Q: The target is a Cro/Cl family transcriptional regulator from an unclassified Methylobacterium.

Target sequence: MYAHQTKLVTEDVLELRREGGRYVRELREAAGLTQRQLAALIKVEFYTFVSQIETGRGRIPPHSYQLWADALGVDVKDFVLDLMQFYDPVTYNILNTDVIARRCLGEAVRTGL

Starting antibody Fv, each chain numbered sequentially: VH: QVQLVQSGAEVKKPGSSVKVSCKASGGSSRIEIISWVRQAPGQGLEWMGWIVISAGATNYAQKFQGRVIITADESSNTAYMELNSLKSEDTAVYYCAKHSLEKDRITKRPVSAGLGIWGQGTMVTVSS VL: DIVLTQTPLSLPVSLGDQASISCRSSQSLEHSPGVNLLHWYLQKPGQSPKLLIYKASDRASGVPDRFSGSGSGTDFTLKISRVEAEDLGVYFCSQGLMYGPVTFGAGTKLELK

Backbone model:
């Protein structure tokens, strides 16, 4: 991986944050929670924190991943891996890519999703 | 393993309040959701609301909004249901019940598997 | 608000009969493809309700295989292949998301002729 992967411009980062926000919103809605109820479950005073995450104006802090996963009833490893697609796509692609197989097979190898 | 043990029967006058307790023991999931459901004599089941014990988050049935208060004490793993301004039509058996959850194998999301464990019920009689 | 309509409200049977109880929902209960969040309870006289079938067709632990649930979307059926005395009581269908409101059908009383 090259740390100089600069193809993600500011607008691409914002769109990934919005996609991550939609993912979180869909989990909350599928569980039947309001934003206020989720805020209570994750121990934050203001539900606007949830709204900001869901609209892509913020991200879930790593120290609270477990609390969010518990509230949403999802496995924390699955949840973090899914969020990584949006918060750190470079690391996600490295972890889900067979780098050796790609080099040996060239374009035939699909990313491991 | 999980048991729900409720407080004993109560006789109340119209206009007063009742507070029923429900102690959960024997198990611990990360999220414990306790519903309150009542049943008037000879009638069906009527959902009143739920609470998440660890967080105090609640959801109330619209019919009971403003009259029911559901609370919890996390240290004793106990949920409480308080019903105010009692009327004779509030005479019923009040149950607490624990939500069961199951992971959907395809979507990986939790889904309801119903109310898997029920308390023994608490008879509340409202009479003049 | 989701309404569950059970039919019949009273079902007189002889022991050994097949019994069939219907639950119709005002809205689809399909949460995801093949997953229908409809549950069945049996309340025997003088007892608390007991979960019988969940997710339309899955039997709860200890429930005999003479009980089967079927249906999807808005129409659901509970069948008892051969009614035994211990099966007598009131059957309720129910719906709800993980954190959503819970609703119940009016109940079906299974009783001896």
């Amino acid at each position: 991986m090259y740390a100089h992967q600069t193809k993600l411009v500011t607008e691409d980062v914002l769109e990934l944050r919005r996609e991550g926000g939609r993912y979180v919103r869909e989990l909350r809605e599928a569980a039947g929670l309001t934003q206020r109820q989720l805020a209570a479950l994750i121990k934050v005073e203001f539900y606007t924190f949830v709204s900001q995450i869901e609209t892509g104006r913020g991200r879930i802090p790593p120290h609270s991943y477990q609390l969010w996963a518990d509230a949403l009833g999802v496995d924390v490893k699955d949840f973090v891996l899914d969020l990584m697609q949006f918060y750190d796509p470079v690391t996600y692609n490295i972890l889900n890519t067979d780098v050796i197989a790609r080099r040996c097979l060239g374009e035939a190898v699909r990313t491991g999703l | 393993q999980v048991q729900l043990v409720q407080s004993g029967a109560e006789v109340k006058k119209p206009g007063s309040s009742v507070k029923v307790s429900c102690k959960a023991s024997g198990g611990s999931s990360r999220i414990e959701i306790i519903s309150w459901v009542r049943q008037a004599p000879g009638q069906g089941l009527e959902w009143m609301g739920w609470i998440v014990i660890s967080a105090g988050a609640t959801n109330y049935a619209q019919k009971f909004q403003g009259r029911v208060i559901i609370t919890a004490d996390e240290s004793s793993n106990t949920a409480y249901m308080e019903l105010n301004s009692l009327k004779s039509e509030d005479t019923a058996v009040y149950y607490c019940a624990k939500h069961s959850l199951e992971k959907d194998r395809i979507t990986k999301r939790p889904v309801s598997a119903g109310l898997g464990i029920w308390g023994q019920g608490t008879m509340v009689t409202v009479s003049s | 608000d989701i309404v569950l309509t059970q039919t019949p409200l009273s079902l007189p049977v002889s022991l050994g009969d097949q019994a069939s109880i219907s639950c119709r929902s005002s809205q689809s209960l399909e949460h995801s493809p093949g997953v229908n969040l409809l549950h069945w309870y049996l309340q025997k006289p003088g007892q608390s309700p007991k979960l019988l079938i969940y997710k339309a067709s899955d039997r709860a632990s200890g429930v005999p295989d003479r009980f089967s649930g079927s249906g999807s979307g808005t129409d659901f059926t509970l069948k008892i292949s051969r009614v035994e005395a211990e099966d007598l009581g009131v059957y309720f269908c129910s719906q709800g998301l993980m954190y959503g409101p819970v609703t119940f059908g009016a109940g079906t009383k299974l009783e001896l002729k």

A: All structures and binding effects here come from computation, not measurement.

Q: What do heavy R30F and I31N do in CDR-H1? R30 forms a salt bridge with D70 on a target helix, and I31 rests against the same aspartate.

A: The variant ranks lower than the start. F30 lies against target L67 and D70, and N31 hydrogen-bonds to the D70 backbone. These contacts may not repay the lost charge pairing and isoleucine packing.

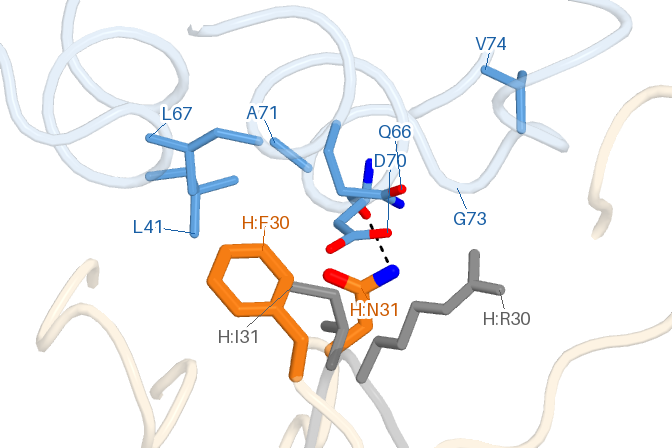
Heavy R30F and I31N near target L67 and D70, with old side chains gray, new ones orange and target residues blue. These views use one predicted model apiece and draw its polar contacts as dashes; the text goes by what most predictions agree on, which may be fewer bonds.

Q: What about heavy R30T, which also removes that salt bridge, with heavy W50I? In CDR-H2, W50 sits against target Q37.

A: Predicted binding is far worse, and the start remains the running best. No reliable binding arrangement emerges, so contacts cannot explain the drop. Losing the bulky tryptophan could leave a gap.

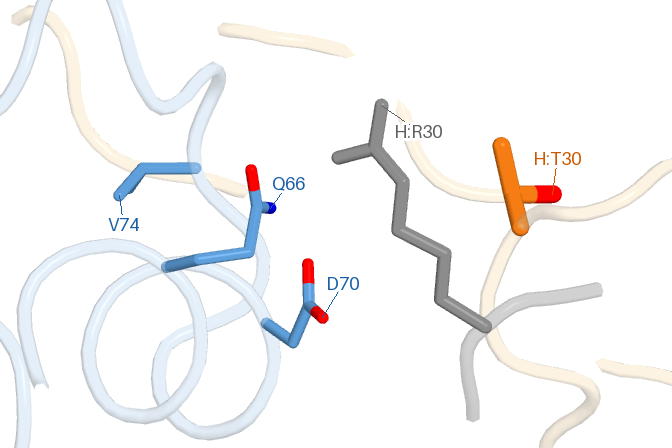
Heavy R30T with target Q66, D70 and V74.

Q: Next come heavy P110R and light V102I, both in CDR3 loops. P110 leans on G73 in a target loop, while V102 has no consistent contact.

A: The modelled interface improves greatly, making this the running best. R110 still packs against target G73 and adds a backbone-to-backbone hydrogen bond with it. Light I102 makes no lasting contact, and light H31 leaves target A30. Replacing proline frees a backbone NH, a plausible source of the gain, though neither mutation is tested alone.

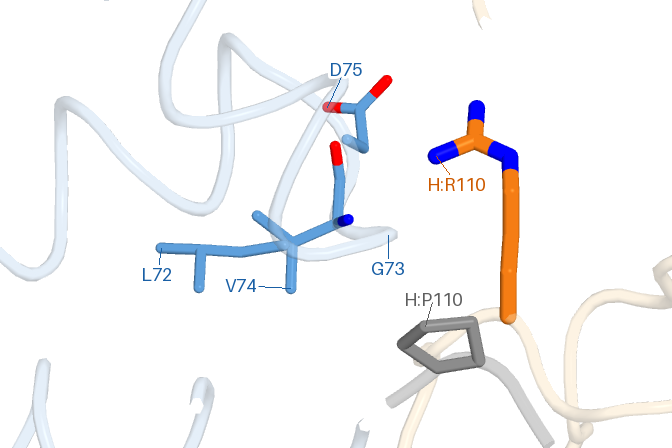
Heavy P110R beside target G73 and V74.

Q: On that background, how do heavy V52M and K103E fare? V52 contacts target L41, and K103, in CDR-H3, now only grazes target D75.

A: This is a much poorer predicted binder. M52 still meets L41, and E103 has no stable partner. Heavy R110 gains a bond to the target D70 backbone, but heavy I31, S54 and A57 lose their contacts. Methionine may crowd CDR-H2, and nearby target aspartates may repel glutamate.

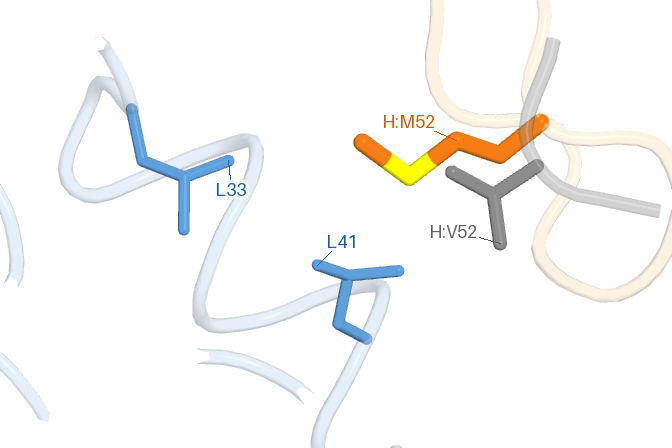
Heavy V52M with target L33 and L41.

Q: And heavy T58S with light L97G? T58 has a backbone hydrogen bond with target Q37, and L97, in CDR-L3, covers target G32.

A: The ranking is about level, so neither is kept. S58 preserves the bond, whereas G97 loses contact and light Y99 loses its backbone bond to target A31. New salt bridges, heavy E74 to target K43 and heavy K103 to target D75, may compensate.

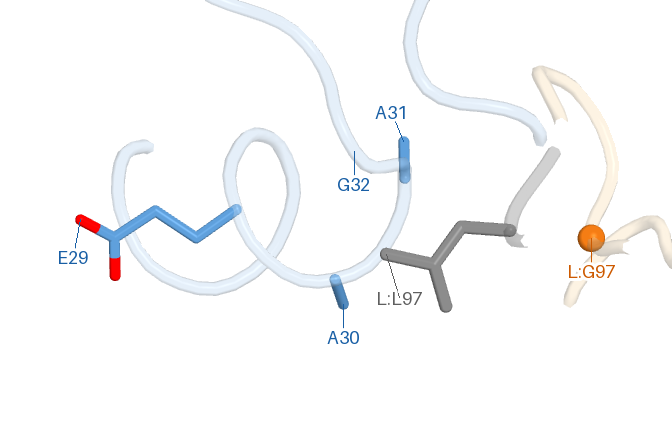
Light L97G near target A31 and G32.

Q: What happens with heavy R109N and light G100L? R109 lies against target L27, and G100 brushes target A31 and G32.

A: The variant ranks far below the running best, with no dependable placement on the target. Asparagine may be too short to cover L27, or leucine may not fit where glycine sits, but there are no trustworthy contacts to check.

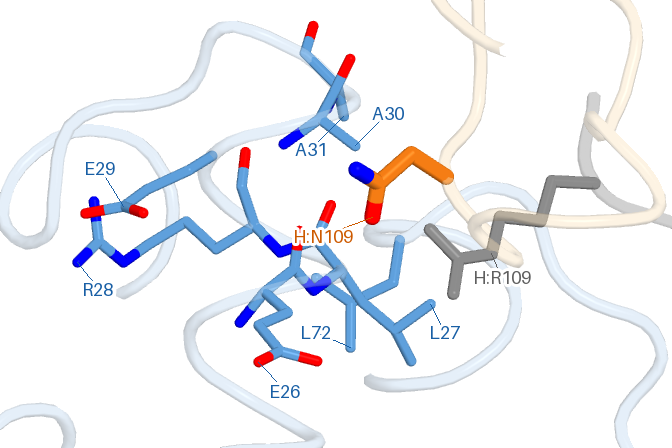
Heavy R109N, laid onto the earlier design's pose, near target L27 and A30.

Q: Take heavy R30G with heavy A57V. R30 packs and pairs with target D70, while A57 touches target L41.

A: Predicted binding hardly changes, and the running best stands. G30 makes no steady contact, and heavy I31 and W50 lose theirs, but V57 spreads across target Q37, A40 and L41. Either the extra packing offsets those losses or the D70 salt bridge matters little.

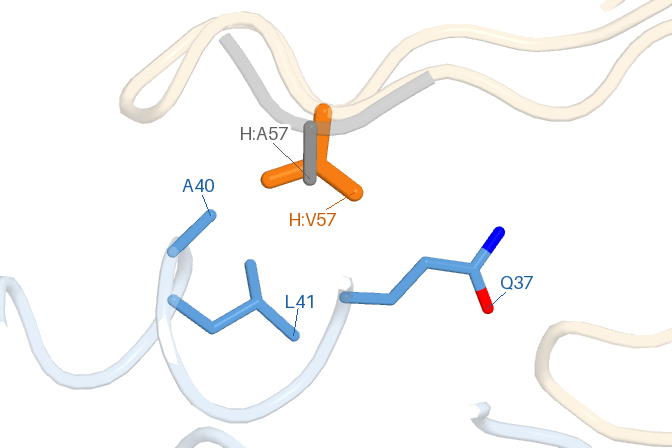
Heavy A57V with target Q37, A40 and L41.

Q: What of heavy K103Y and K108R in CDR-H3? These lysines only skim target D75 and D78, respectively.

A: The pair is predicted to improve binding and joins the running best. Y103 hydrogen-bonds to target D78, R108 forms a salt bridge with target D82, and light H31 returns to target A30. Tyrosine's hydroxyl and arginine's broad charged tip seem to suit this acidic helix, though their shares are unknown.

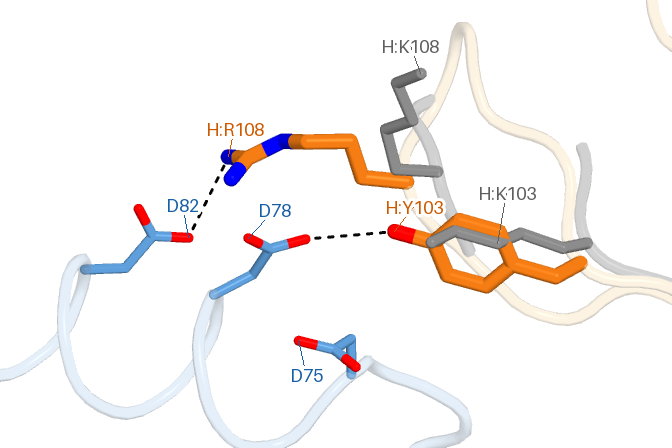
Heavy K103Y and K108R with target D75, D78 and D82.

Q: Suppose heavy R108K reverses one of those, replacing the partner of target D82, alongside light G100T at the fringe of target A31 and G32?

A: The modelled interface deteriorates sharply. The antibody shifts, K108 only skims the target from G73 to D78, and light H31 and L97 lose their packing. T100 adds no real contact. Both replacements of light G100 accompany large drops, suggesting a need for glycine's small size or flexibility.

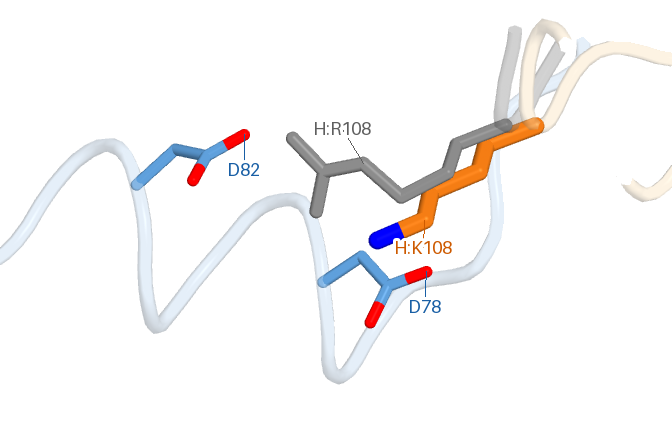
Heavy R108K with target D78 and D82.

Q: How about heavy S54G and light L97S? S54 makes a backbone hydrogen bond with target K43, and L97 rests on target A31 and G32.

A: They are predicted to impair binding severely. G54 and S97 make only glancing contact, and heavy W50 and light H31 and M98 lose packing, although heavy R109 reaches target A30. Since light L97G was tolerated earlier, suspicion falls on a loosened CDR-H2 or on serine's polarity at light 97.

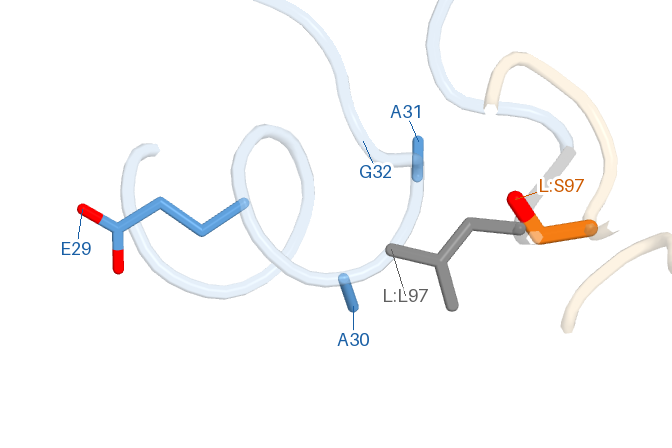
Light L97S near target A31 and G32.

Q: Consider heavy A57L and R108G. A57 meets target L41, and R108 pairs with target D82.

A: This variant is predicted to bind worse. G108 cannot form the salt bridge. L57 reaches target Q37 as well as L41, but heavy W50 loses its packing, and heavy S54 and T58 their hydrogen bonds. Leucine may be too large where valine was tolerated, though the missing arginine could also contribute.

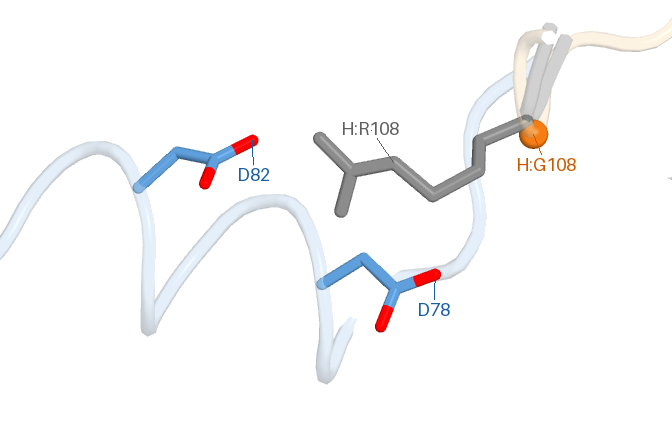
Heavy R108G with target D78 and D82.

Q: What follows from heavy R109F and light H31L? R109 contacts target L27, and H31, in CDR-L1, contacts target A30.

A: It ranks much the same and is not adopted. F109 covers target L27, A30 and V74, and light L31 keeps the A30 contact, while light M98 leaves target G73. This greasy patch apparently accepts a phenyl ring in place of arginine's long stem.

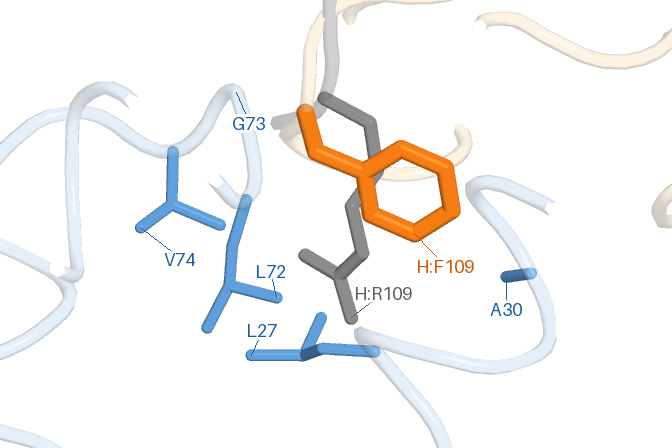
Heavy R109F with target L27, A30 and V74.

Q: And heavy R109Y, at that same position over target L27, combined with heavy I31V? I31 packs against target D70.

A: The result is a poorer predicted binder. Y109 touches target L27 and A30 but, unlike phenylalanine, misses V74, and heavy V31 loses steady contact with D70. The hydroxyl may suit the patch poorly, or the shorter valine may be responsible.

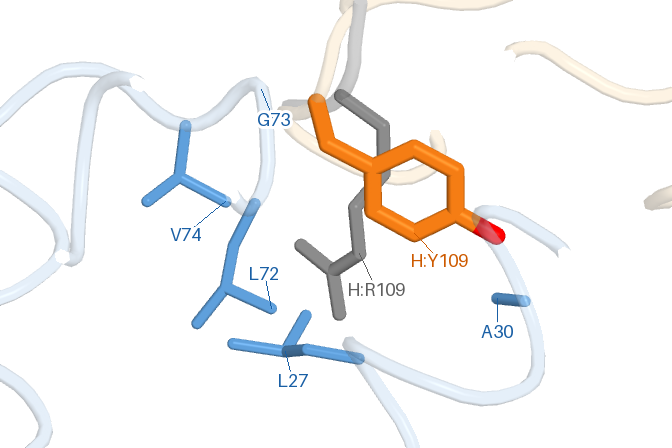
Heavy R109Y with target L27, A30 and V74.

Q: What do heavy Y103L and R110K do? Y103 hydrogen-bonds to target D78, and R110 packs and shares a backbone bond with target G73.

A: The modelled interface is about as good, so the running best stays. K110 keeps both interactions, consistent with a role that depends on the backbone. L103 has no steady contact and heavy R108 loses target D82, but a new salt bridge from heavy R109 to target E26 may make up for that.

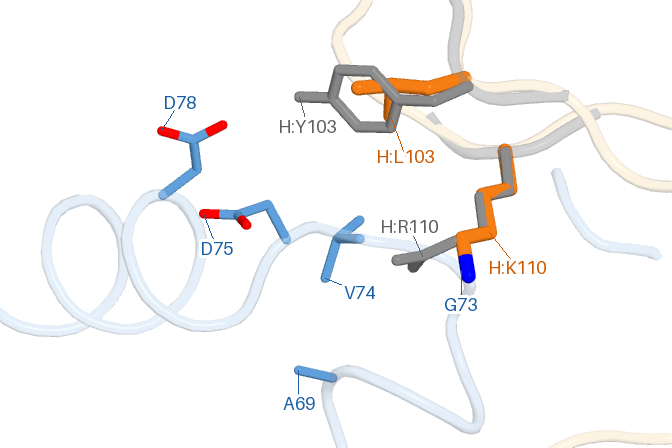
Heavy Y103L and R110K with target G73, D75 and D78.

Q: Which design is best overall?

A: The one carrying heavy K103Y, K108R and P110R with light V102I. It ranks far above the start, with a confidently predicted interface.

Final sequence: VH: QVQLVQSGAEVKKPGSSVKVSCKASGGSSRIEIISWVRQAPGQGLEWMGWIVISAGATNYAQKFQGRVIITADESSNTAYMELNSLKSEDTAVYYCAKHSLEYDRITRRRVSAGLGIWGQGTMVTVSS VL: DIVLTQTPLSLPVSLGDQASISCRSSQSLEHSPGVNLLHWYLQKPGQSPKLLIYKASDRASGVPDRFSGSGSGTDFTLKISRVEAEDLGVYFCSQGLMYGPITFGAGTKLELK

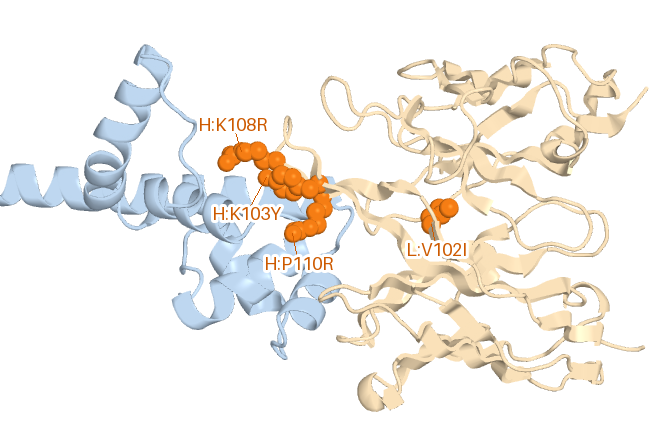
The final complex, with the target pale blue, the antibody pale orange and side chains that differ from the start as orange spheres.

Q: What does this target want from a binder?

A: In CDR-H3, the predictions favor arginine or lysine over proline at heavy 110, bonding through the backbone to target G73. They favor heavy Y103 and R108 facing target D78 and D82, although those bonds seem replaceable, and arginine or phenylalanine at heavy 109 over target L27.

In CDR-H2, they favor heavy W50 against target Q37, compact hydrophobic residues at heavy 52, 55 and 57 around target L41, and preserved hydrogen bonds from heavy 54 and 58. Heavy R30 and I31 meet target D70, with the arginine apparently negotiable. Light L97, M98 and Y99 cover target A31 and its surroundings, and light 100 is best left as glycine.

The predictions argue against an acid at heavy 103, longer side chains at heavy 52, leucine at heavy 57, and shrinking heavy 31, 50 or 54. Because every variant pairs mutations, these single-position preferences remain inferences.